# Minibinder mutations against dihydroneopterin aldolase

Target, dihydroneopterin aldolase from a Rhodospirillaceae bacterium: MADIVTKLFLEDLEVLVDIGIHDFEINKPQRLQISVSVSLDPAQIDDADEIGATFDYDFIRSEIKELVGSRRFNLQETLCRLILEKITIEKSVVGATVTTKKIDVYPDCAGVGVQMTYTA

Starting minibinder, 72 residues: MKKKKEVEVEVSQSGKTKKGKNITLTMWFKGNKDLEGDSEEEIEEKLEEFEEERRKELRKRVEAIMKEILSQ

The site on the target includes the strand from G111 to T119, strand residues T99 and K101, helix residues Q76, E77 and R81, and loop residues L75, D108 to A110, and A120. All structures and binding effects described here are computed predictions, not measurements.

Each round mutates the template, the best design so far. Mutations are always in the binder, and target residues are marked as such.

## Round 1

What does F29->E + K30->R do in the binder's second strand?

Prediction: The pair leaves the ranking about unchanged. Neither design can be placed reliably on the target, so there are no contacts to compare. The starting design remains the template.

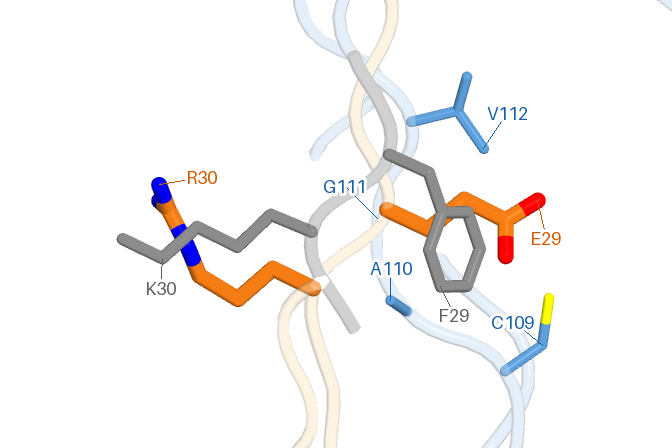
F29->E + K30->R, with old side chains gray, new ones orange, and target C109 to V112 blue. In every panel, a dashed line is a polar contact in that particular model; the text goes by what most predictions agree on, which may be fewer bonds.

## Round 2

How does F29->I fare?

Prediction: It ranks higher and becomes the template. The binder now has a credible placement, with I29 against target V112. Isoleucine is hydrophobic and, being beta-branched, favors strands, which may suit this spot better than phenylalanine's ring or glutamate's charge.

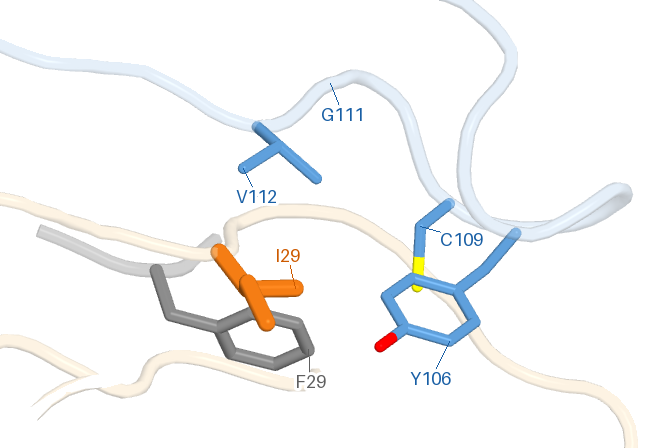
F29->I with target Y106, C109, G111 and V112.

## Round 3

What follows from R61->Y in the binder's helix?

Prediction: The variant ranks far lower. R61 lies against target E77 and forms a salt bridge with it. Tyrosine cannot supply the positive charge, which may be why the binder's position becomes uncertain.

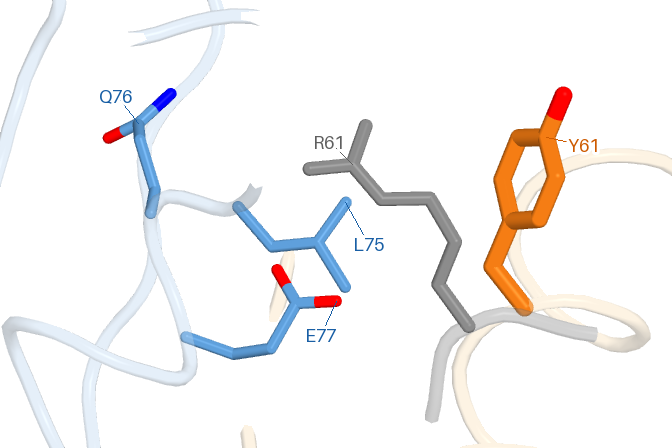
R61->Y with target L75, Q76 and E77.

## Round 4

How does W28->S, in the second strand, compare?

Prediction: It is far inferior by the score. W28 spreads across target T99, G113, V114 and Q115, and shares a backbone hydrogen bond with target G113. Serine gives no dependable complex, probably because it cannot replace that broad ring surface.

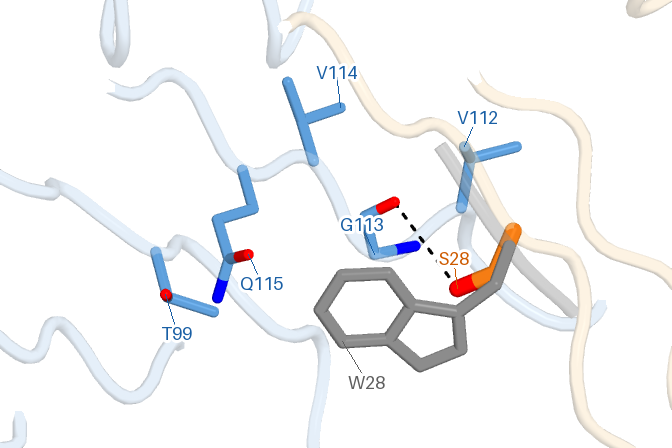
W28->S with target T99 and V112 to Q115.

## Round 5

What is the effect of K30->I?

Prediction: It is predicted to be severely damaging. The backbone of K30 hydrogen-bonds to those of target A110 and G111, whereas the isoleucine variant has no reliable placement. Isoleucine has the same backbone groups, so these contacts do not explain the drop.

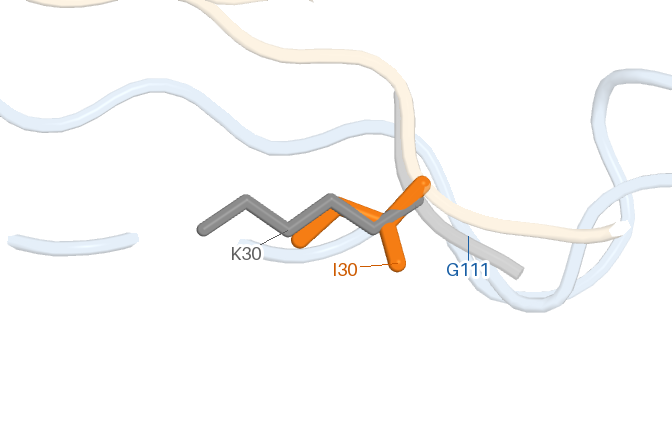
K30->I with target G111.

## Round 6

What about E68->K + Q72->N, near the binder's C-terminus?

Prediction: The pair ranks far lower. Helix residue E68 only grazes target R81, as loop residue Q72 does target E85, yet the mutated binder's position is unresolved. Lysine might repel target R81, but neither mutation is tested alone.

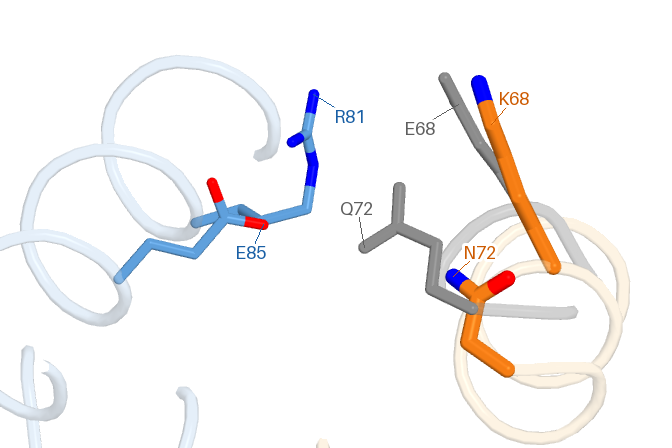
E68->K + Q72->N with target R81 and E85.

## Round 7

Where does F50->I + Q72->R rank?

Prediction: It falls far below the template and yields no trustworthy complex. F50, in the helix, has no consistent target contact, and Q72 merely brushes target E85. Shrinking F50 could disturb the binder's own fold, but the contacts leave the cause open.

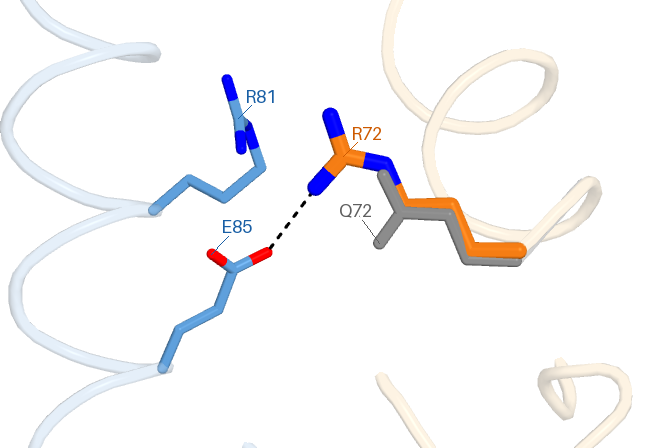
Q72->R with target R81 and E85.

## Round 8

What happens with K30->L?

Prediction: It is far inferior by the score. With the binder's placement uncertain, the backbone bonds to target A110 and G111 can no longer be assigned. Leucine and isoleucine fare alike, suggesting that this position disfavors hydrophobic side chains.

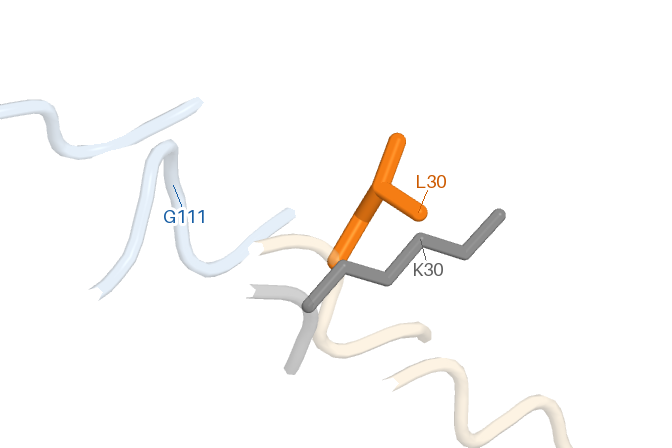
K30->L with target G111.

## Round 9

How does K30->E + I65->T, spanning strand and helix, fare?

Prediction: The pair is predicted to be strongly advantageous, and both mutations enter the template. E30 keeps the backbone bond to target G111 but not to target A110. I65 rests against target E77 and R81, while the smaller T65 retains only the first contact.

Elsewhere, W28 gains packing with target K101, I29 with target A110, and E68 forms a salt bridge with target R81. N22 loses a hydrogen bond to the backbone of target T119. Glutamate plausibly suits the nearby positive target K101 better than lysine does, but the credit cannot be divided between the mutations.

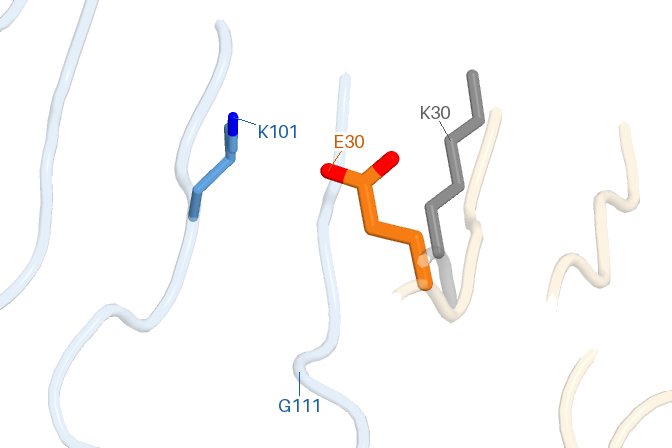
K30->E with target K101 and G111.

## Round 10

What does D34->E do in the binder's third strand?

Prediction: It is predicted to be tolerated, with no clear gain, so the template stays. Either acid sits near the negative target D108, and lengthening the side chain leaves that charge mismatch in place.

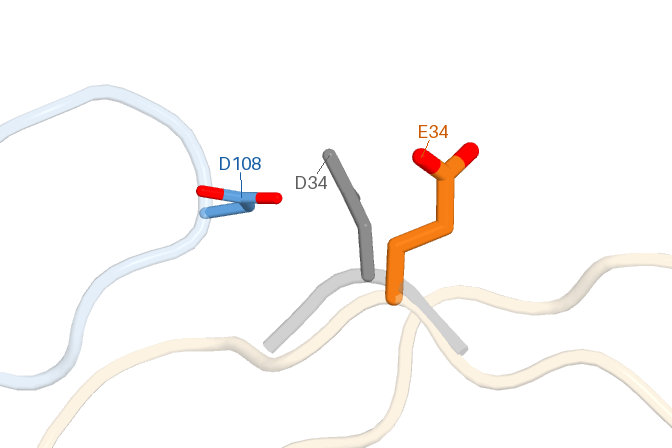
D34->E with target D108.

## Round 11

What results from T24->H + G31->K, in the second strand and the following loop?

Prediction: The variant ranks about level, and the template is kept. H24 preserves threonine's backbone bond to target T117, which needs no particular side chain. G31 hardly reaches target A110, whereas K31 lies against target C109 and A110. Meanwhile W28 loses contact with target T99, so gains and losses may cancel.

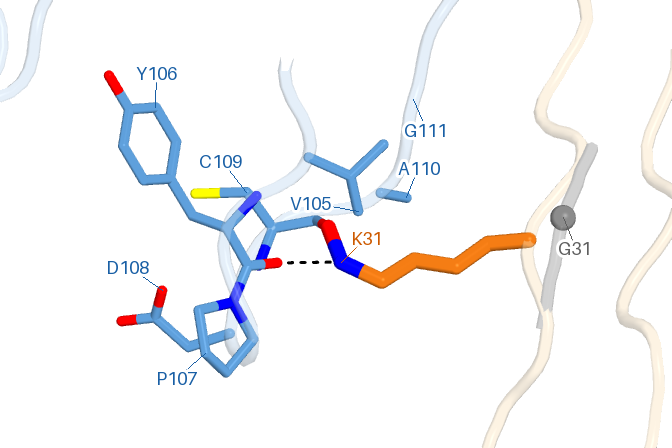
G31->K with target V105 to G111.

## Round 12

How does L25->F + E30->L, both in the second strand, compare?

Prediction: The pair ranks far lower. L25 contacts target M116, and F25 also reaches target E77 and V114. L30 keeps the backbone bond to target G111, and N22 regains its lost hydrogen bond to target T119. These added contacts do not explain the decline. Leucine at position 30 is suspect given round 8, although the bulkier F25 may contribute.

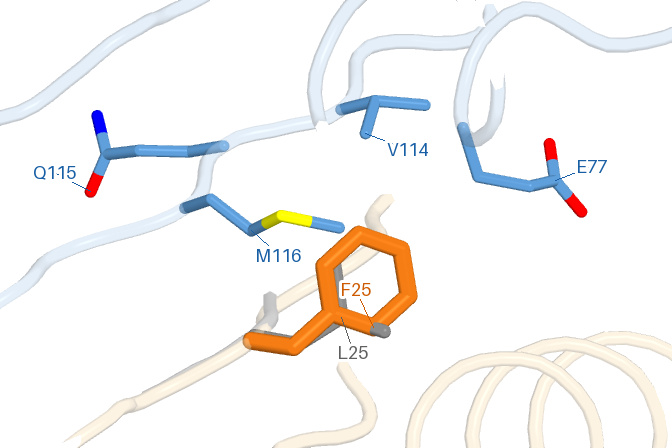
L25->F with target E77, V114, Q115 and M116.

## Round 13

What follows from N22->S + I23->S, earlier in that strand?

Prediction: The pair is predicted to be highly damaging. S22 retains the backbone pairing with target T119. I23's packing against target Y118 gives way to a hydrogen bond from S23 to the backbone of target T117, and K21 gains one to target Y118. The polar contacts probably cannot repay the lost hydrophobic packing, though neither mutation is isolated.

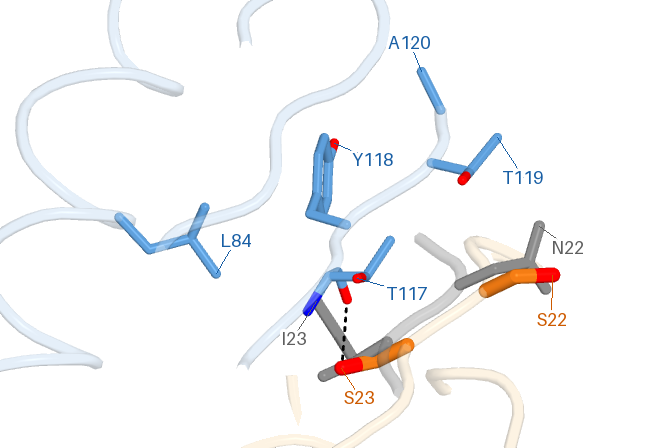
N22->S + I23->S with target L84 and T117 to A120.

## Round 14

What is the effect of L58->F in the helix?

Prediction: It is superior by the score and is carried forward. L58 makes no lasting target contact, but F58 meets target V112, and E30 gains packing against target K101. The larger ring seems to bridge a gap between the binder's helix and a hydrophobic spot on the target strand.

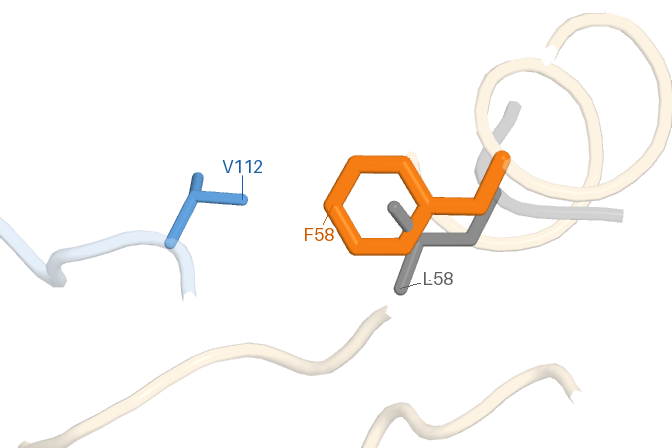
L58->F with target V112.

## Round 15

Where does W28->F rank?

Prediction: It ranks about the same, so the template keeps W28. Phenylalanine preserves packing with target T99, K101, G113 and V114, along with the backbone bond to target G113. It misses target Q115, and K21 loses target A120. Set beside serine in round 4, this suggests that a smaller aromatic ring covers enough of the patch.

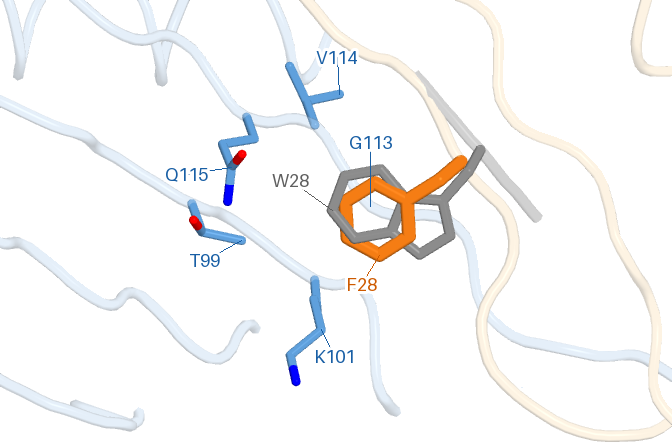
W28->F with target T99, K101 and G113 to Q115.

## Round 16

What happens with G31->A + D34->E?

Prediction: The pair ranks lower. A31 meets target C109 where glycine has no steady contact, while E34 only skims target D108, against which D34 packs in this template. I29 gains contact with target V112, and backbone bonds form from E30 to target A110 and from N32 to target D108.

However, E30 loses its packing and salt bridge with target K101, and F58 leaves target V112. Those losses may outweigh the gains. D34->E alone is neutral in round 10, which points tentatively to alanine, although the template differs.

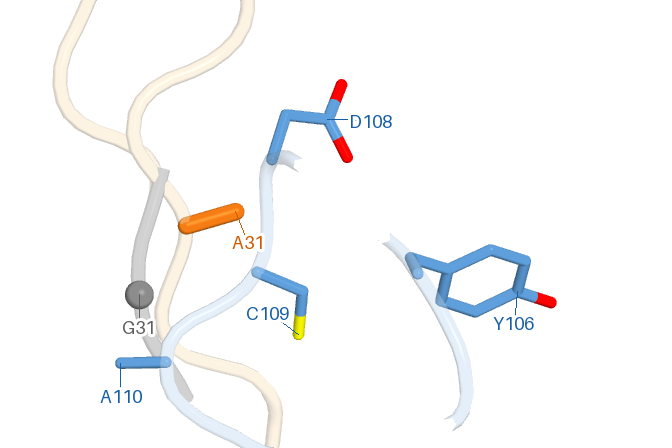
G31->A with target Y106, D108, C109 and A110.

## Round 17

How does N22->H fare?

Prediction: It is predicted to be tolerated, ranking about level, and the template is unchanged. Histidine keeps asparagine's backbone bond to target T119, while D34 loses its packing against target D108. Position 22 appears to contribute mainly through its backbone.

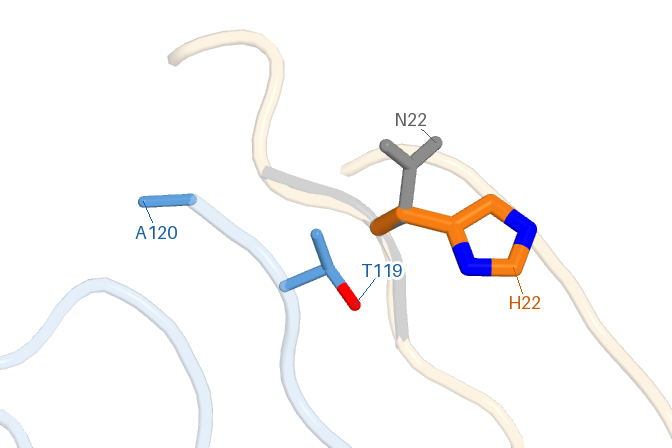
N22->H with target T119 and A120.

## What this target wants

The best design comes from round 14. It carries F29->I + K30->E + L58->F + I65->T, ranks far above the start, and has a confidently predicted interface.

Its sequence: MKKKKEVEVEVSQSGKTKKGKNITLTMWIEGNKDLEGDSEEEIEEKLEEFEEERRKEFRKRVEATMKEILSQ

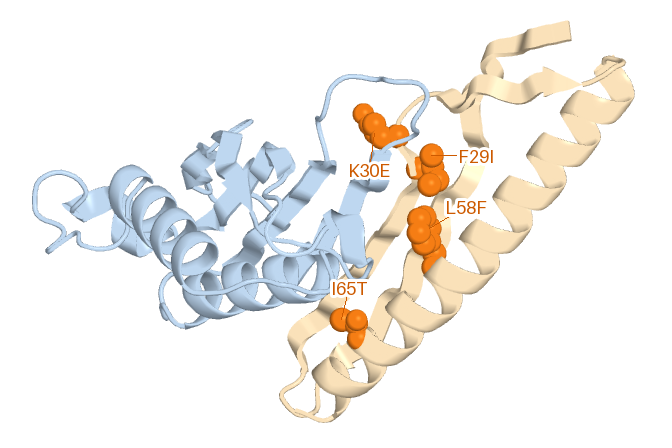
The final complex, with the target pale blue, the binder pale orange, and side chains that differ from the start as orange spheres.

The predictions favor a binder strand paired with the target's, through backbone bonds from binder positions 22, 24, 26, 28 and 30 to target T119, T117, Q115, G113 and G111, respectively. Positions 22 and 24 accept histidine. Position 28 calls for an aromatic ring, 29 does best with isoleucine among the residues tried, and glutamate at 30 complements target K101. Hydrophobic I23, L25 and M27 cover target Y118, M116 and V114, though M27 is never varied.

On the binder's helix, the predictions favor phenylalanine at 58 against target V112 and arginine at 61 paired with target E77. T65 also meets target E77, and the untested I69 lies against target R81 and M116.

They argue against serine at 28, aliphatic side chains at 30 and tyrosine at 61. Serine at 23, phenylalanine at 25, alanine at 31, isoleucine at 50 and lysine at 68 also warrant caution, though that evidence comes only from paired mutations.